# Side-chain changes in a minibinder against a phosphoribohydrolase

Target, cytokinin riboside 5'-monophosphate phosphoribohydrolase from Candidatus Thioglobus: MNIEAVESELKHAATVLGQFTCNISIFGSARISDDSDLAKTAYQLGRQLSDQGFNVLTGAGPGIMKAANKGAFEGASSSIGLNIKLPKEQSPNSYLNQCLMFEHFFTRKVALIKYANACVFFPGGLGTVDELMEVLTLLQTRKGRKIKIFLLSEAFWRPLINWLETLEQSQYISKSDLELFCIVDDIDNIIKQIKE

Starting minibinder, 82 residues: HPPRVDVASLREAIEALREAAETGDSEDAREQAEVLERIRRGAGPDDTQRAFELFAEAKKNPEIRQAVNAMSPVINRLRAQQ

The target site includes Gln19 to Thr21, the surface around Asp51 and Gly53, a helix end and loop spanning Ala72 to Ser78, and Asn97 and Gln98. The binder faces it with helices 3 and 4. All structures and binding effects described here are predicted, and none is measured. Each mutant is made from, and compared with, the best design so far, called the parent.

## The contact faces of helices 3 and 4

The first mutant combines K59L, P73Q and R79M. Binder Lys59, in helix 3, hydrogen-bonds to the target backbone at Ala72, Phe73, Gly75 and Ser77 and rests against Asn97. In helix 4, Pro73 lies against target Gln19 and Phe20, and Arg79 against target Gly53. Computationally, the mutant binds far less favorably than the parent. It has no reliable placement, perhaps partly because leucine cannot donate lysine's hydrogen bonds.

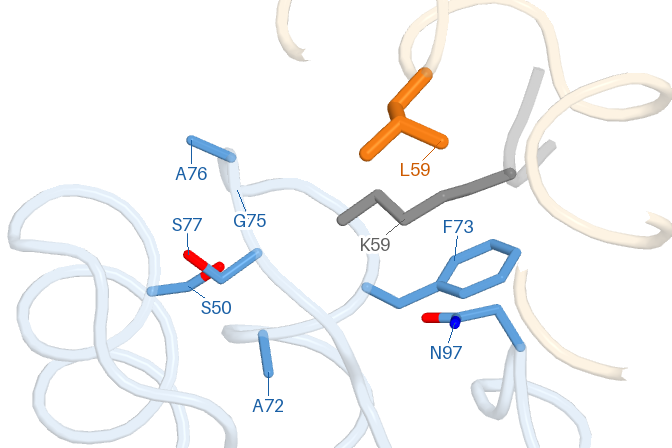
K59L overlaid on the parent's pose, with the old side chain gray, the new one orange, and target residues including Ala72, Phe73, Gly75 and Ser77 blue. Dashes in these pictures mark polar contacts in a single prediction; the text counts only contacts that most of the models share.

N69T, R77K and R79F alter helix 4, where Asn69 grazes target Asn97 and Gln98, Arg77 hydrogen-bonds to the target's Gln19 backbone, and Arg79 meets target Gly53. This variant loses much of its predicted affinity. No dependable contacts emerge to explain why.

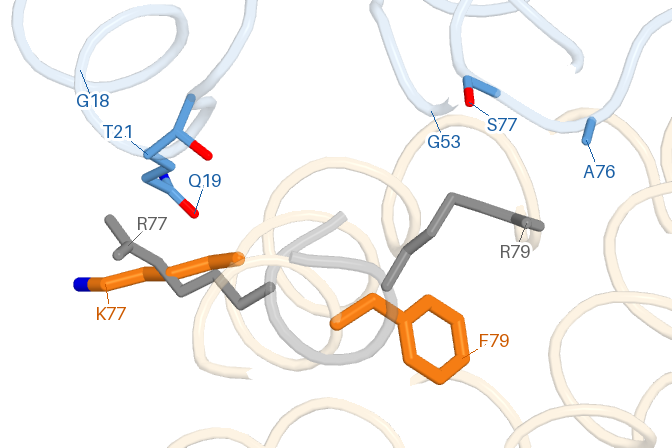
R79F and R77K overlaid on the parent's pose, near target Gln19 and Gly53.

F55W and A56G change helix 3, where Phe55 leans on target Ser77 and Ala56 brushes target Gly75. Relative to the parent, the pair is expected to bind far worse. The complex is uncertain, but tryptophan may fit poorly, and glycine tends to destabilize helices.

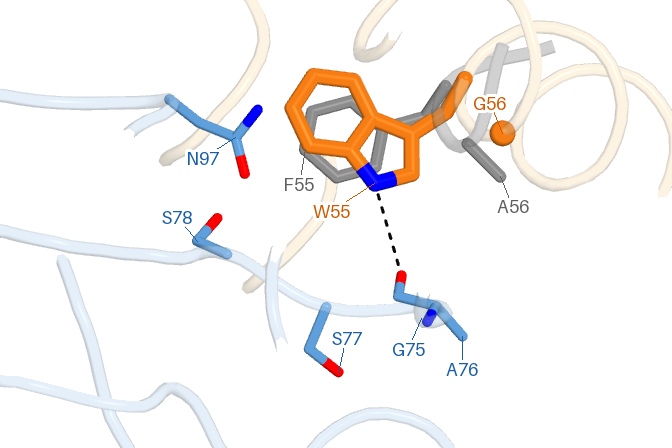
F55W and A56G beside target Gly75 to Ser78.

F55Y, P73F and N76S span both helices. Binder Phe55 touches target Ser77, while binder Pro73 and Asn76 both meet target Phe20, with Asn76 also bonding to the target's Thr21 backbone. The predicted verdict is greatly worsened binding. Without a trustworthy arrangement, the contacts cannot identify the responsible change.

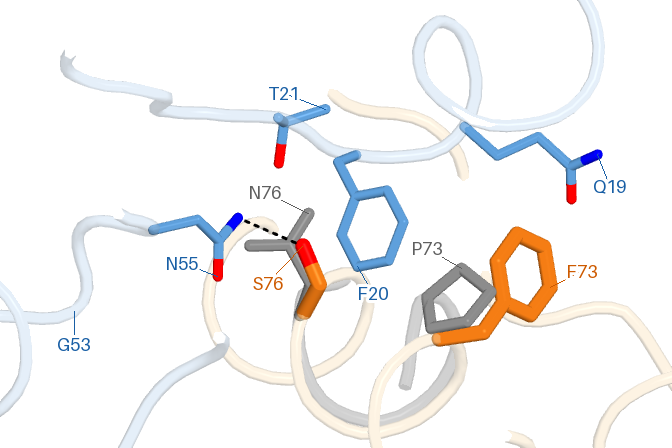
N76S and P73F near target Gln19, Phe20 and Thr21.

A56P, K59L and R79L replace side chains that meet target Gly75, the target backbone around Phe73, and target Gly53, respectively. In the computation, this binder compares very unfavorably with the parent. It finds no clear position; proline could distort helix 3, compounding the loss of lysine's bonds.

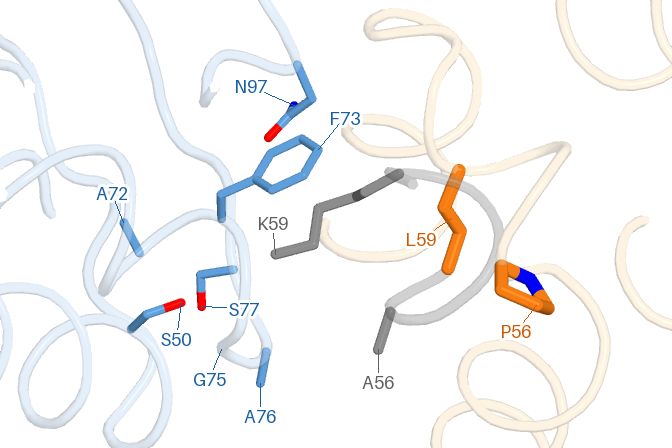
K59L and A56P overlaid on the parent's pose, near target Phe73, Gly75 and Ser77.

F55Y and R79E alter the binder's contacts with target Ser77 and Gly53. The variant's modelled affinity falls sharply. Its placement is unresolved, so the effects of the added hydroxyl and the reversed charge remain unclear.

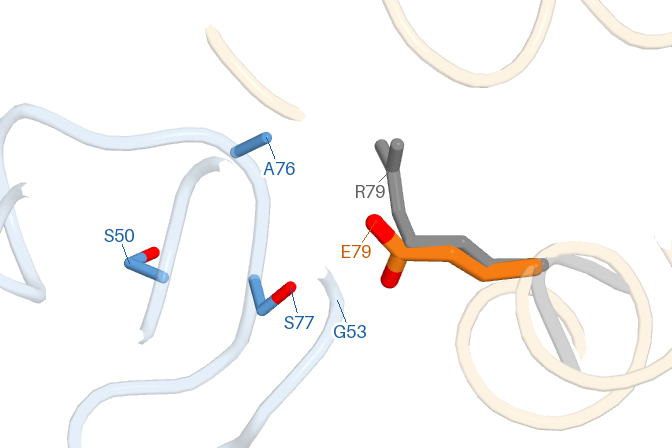
R79E overlaid on the parent's pose, near target Gly53 and Ala76.

K59Y, K60Y and P73I replace the backbone-bonding lysine, a neighbor that skims target Phe73, and the proline against target Gln19 and Phe20. The mutant is predicted to bind much worse than the parent. No convincing complex results, and these bulky side chains may suit the site poorly.

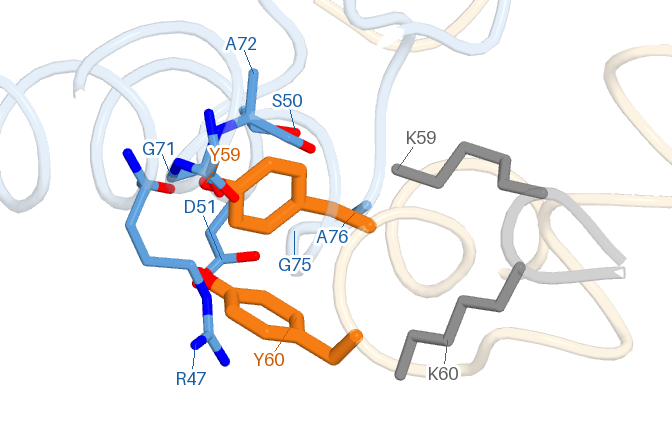
K59Y and K60Y overlaid on the parent's pose, with target Asp51, Ala72 and Gly75.

F55L and K59N change two binder residues that both contact target Ser77. The computed verdict is a large deterioration. The geometry is doubtful, though asparagine is plausibly too short to reach lysine's partners.

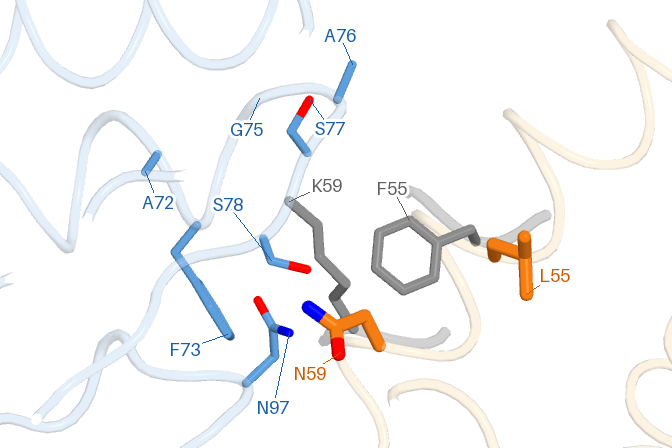
K59N and F55L overlaid on the parent's pose, near target Phe73, Ser77 and Asn97.

P73A and R77P change the binder residues that touch target Gln19 and bond to its backbone, respectively. Computationally, binding is far less favorable than the parent's. The mutant has no settled orientation; proline at position 77 cannot donate a hydrogen bond and may bend helix 4.

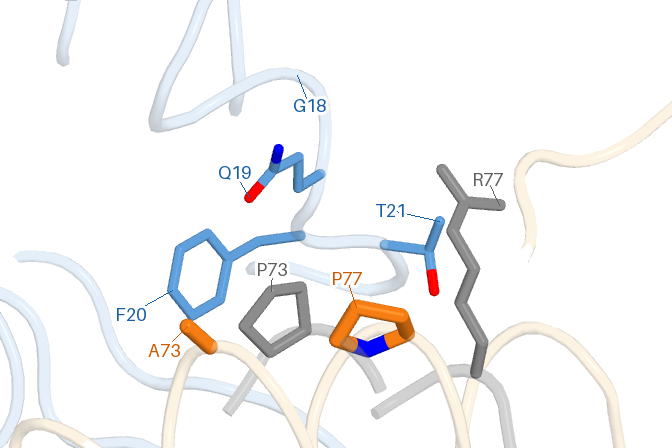
R77P and P73A beside target Gly18 to Thr21.

K59R and R79F alter the binder's contacts with the target backbone around Gly75 and with target Gly53. This variant is predicted to lose substantial affinity, and its position is again unreliable. Arginine keeps lysine's charge but may fit differently, although R79F could equally be responsible.

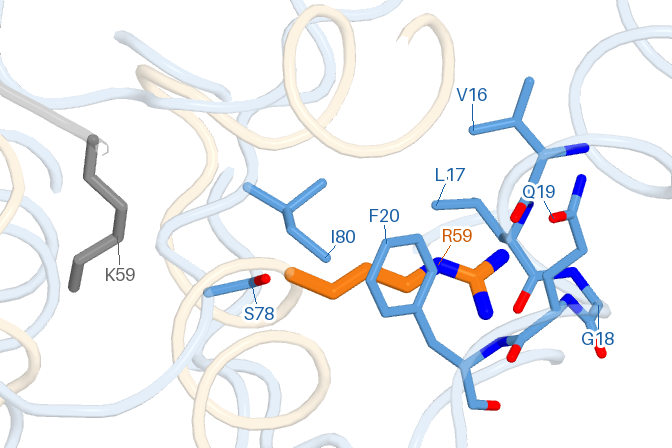
K59R overlaid on the parent's pose, with target Gln19, Phe20 and Ser78.

F55I, N69D and R79Y replace the binder residues against target Ser77, loosely beside target Asn97 and Gln98, and against target Gly53. Relative to the parent, expected binding is far weaker. The modelled complex is too uncertain to supply a reason.

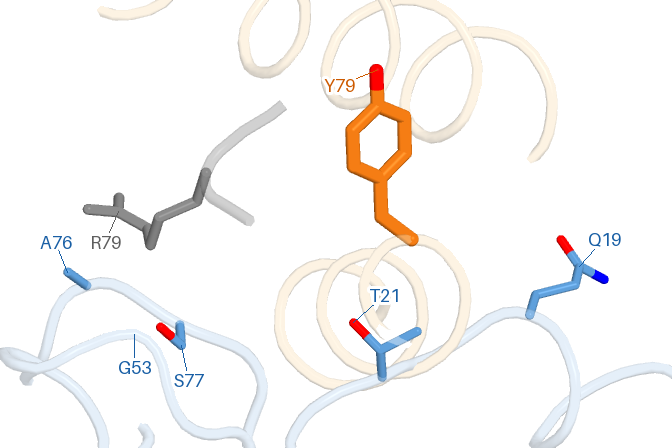
R79Y overlaid on the parent's pose, near target Thr21, Gly53 and Ala76.

## Around target Gly75, Asn97 and Gln98

A56R, E63D and N69R come next. Binder Ala56 lightly touches target Gly75, Glu63 sits in a binder loop without a steady partner, and binder Asn69 grazes target Asn97 and Gln98. The predicted verdict is improved binding, and this mutant becomes the parent.

Binder Arg56 forms a salt bridge with target Asp51, hydrogen-bonds to the target's Glu74 backbone and lies along Gly75 and Ala76, although it also approaches the like-charged target Arg47. Binder Arg69 rests against target Gln98 and bonds to it through its own backbone. Binder Asp63 has no steady contact, while Lys59 gains packing against target Phe73. Arginine's long reach plausibly recruits new partners while sparing existing ones, but no single change can be credited.

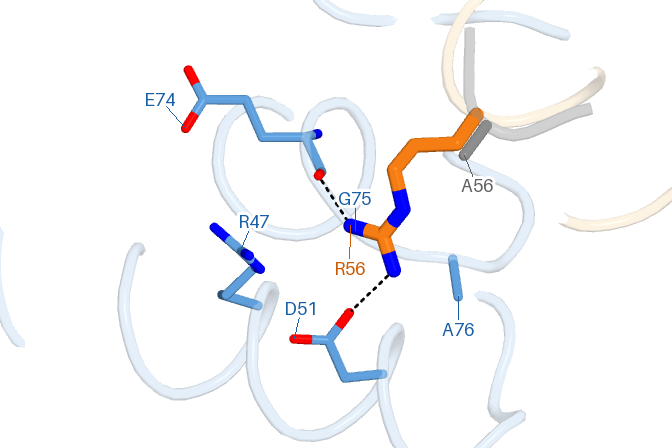
A56R with target Arg47, Asp51, Glu74 and Gly75.

K59Q and S72N are made on this new parent, in which Lys59 retains its backbone partners and Ser72, in helix 4, touches target Phe20 and bonds to target Asn97. Computationally, the mutant binds much less favorably. It adopts a different pose: binder Gln59 bonds to the target's Gln19 backbone and touches Thr21, while binder Asn72 bonds to the backbone of target Thr21 and Gly53. These bonds apparently do not compensate for the lost arrangement.

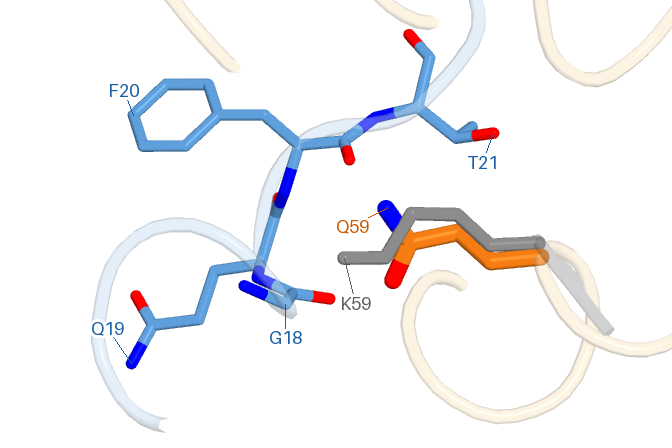
K59Q near target Gln19 and Thr21, with the parent overlaid on the mutant's pose.

F55E and K59S replace the binder's ring against target Ser77 and its lysine against target Phe73 and Asn97. The variant suffers a large loss of predicted affinity. It cannot be placed with confidence, possibly because glutamate lacks the ring's packing surface and serine lacks lysine's reach.

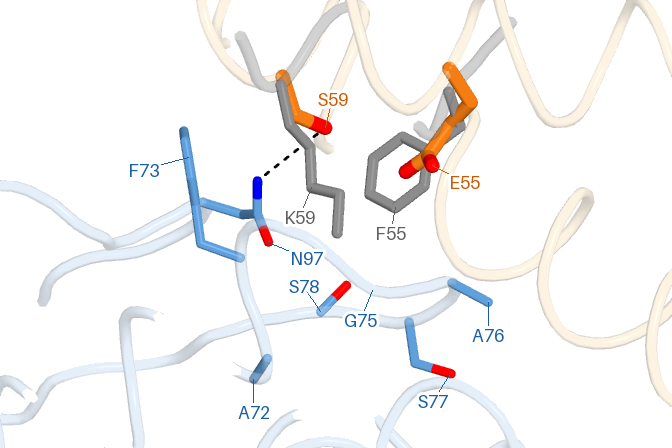
K59S and F55E near target Phe73, Gly75 and Ser77.

## Around target Phe20 and Thr21

N76Q, R77K and A80L lie in helix 4. In the parent, Asn76 touches target Phe20 and bonds to both backbone and side chain of target Thr21. Binder Arg77 now only brushes target Gly18 and Gln19, and binder Ala80 grazes Thr21. The mutant is expected to bind far worse than the parent.

Binder Gln76 keeps the Thr21 backbone bond and adds bonds to target Gly53 and Asn55, but leaves Phe20. Binder Lys77 has no steady partner, Leu80 meets target Cys22 and Gly53, and Ser72 gains a bond to target Ser78. The larger side chains may disturb the fit, but the contacts do not clearly explain so large a loss.

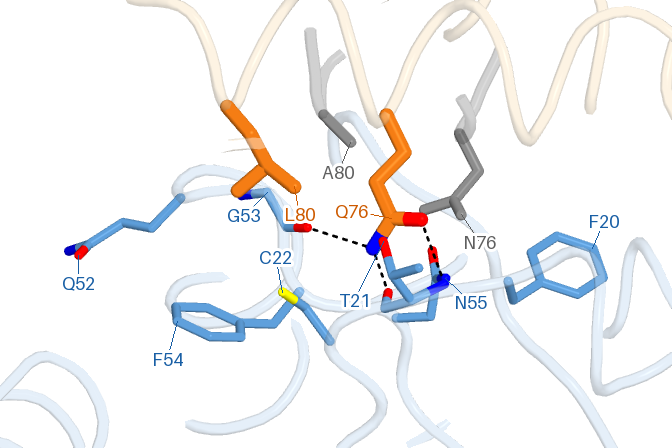
N76Q and A80L with target Thr21, Cys22, Gly53 and Asn55.

A58L and N76S change a helix 3 alanine with no steady target contact and the asparagine facing target Phe20 and Thr21. The computed verdict is improved binding, and both changes are kept.

Binder Ser76 preserves those contacts, adds a bond from its own backbone to Thr21, and bonds to target Asn55. Binder Pro3 now touches Thr21, while Arg69 loses its backbone bond to target Gln98. The smaller serine may let helix 4 sit closer, although Leu58, still without a target partner, could help within the binder. N76S also appeared with F55Y and P73F in a mutant predicted to bind poorly, so any benefit seems to depend on its surroundings.

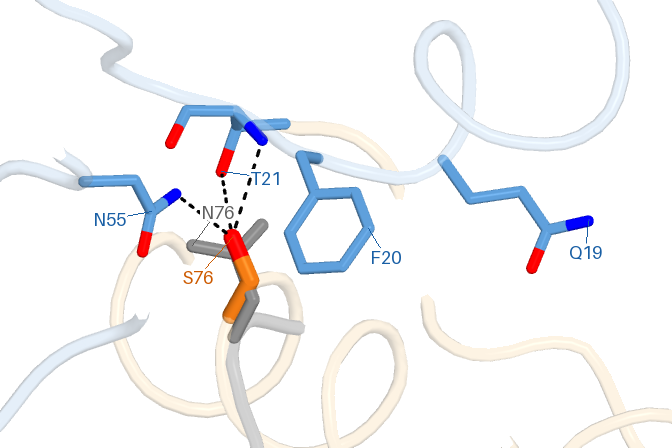
N76S with target Phe20, Thr21 and Asn55.

## The whole interface

The best design carries A56R, A58L, E63D, N69R and N76S. It is predicted to bind far better than the starting design, with a confidently modelled interface.

Final sequence: HPPRVDVASLREAIEALREAAETGDSEDAREQAEVLERIRRGAGPDDTQRAFELFRELKKNPDIRQAVRAMSPVISRLRAQQ

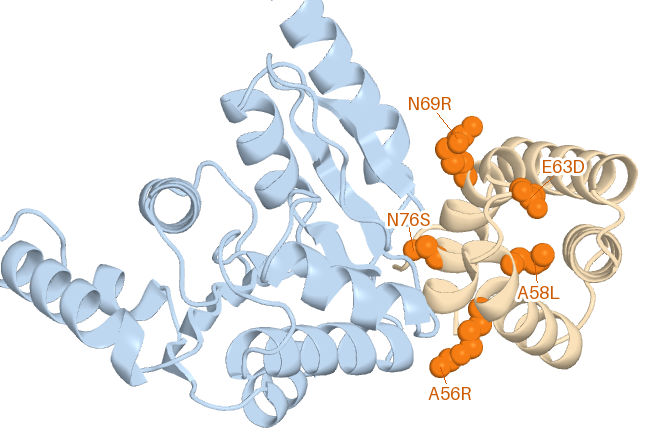
The final complex, with the target pale blue, the binder pale orange, and side chains that differ from the start as orange spheres.

The predictions favor a binder that offers hydrogen bonds to this target's exposed backbone. On helix 3, that means lysine at 59 for the target's Ala72 to Ser77 segment and a long, positive arginine at 56 for target Glu74 and Asp51, supported by Phe55 and Lys60 against target Ser77 and Phe73. On helix 4, they favor compact residues around target Phe20, namely Ser72, Pro73 and Ser76, with arginines at 69, 77 and 79 nearby.

They discourage replacing binder Lys59, Phe55, Pro73, Arg77 or Arg79, introducing proline or glycine into these helices, and enlarging positions 76 and 80 together. Because every mutant combines changes, each of these preferences remains an inference.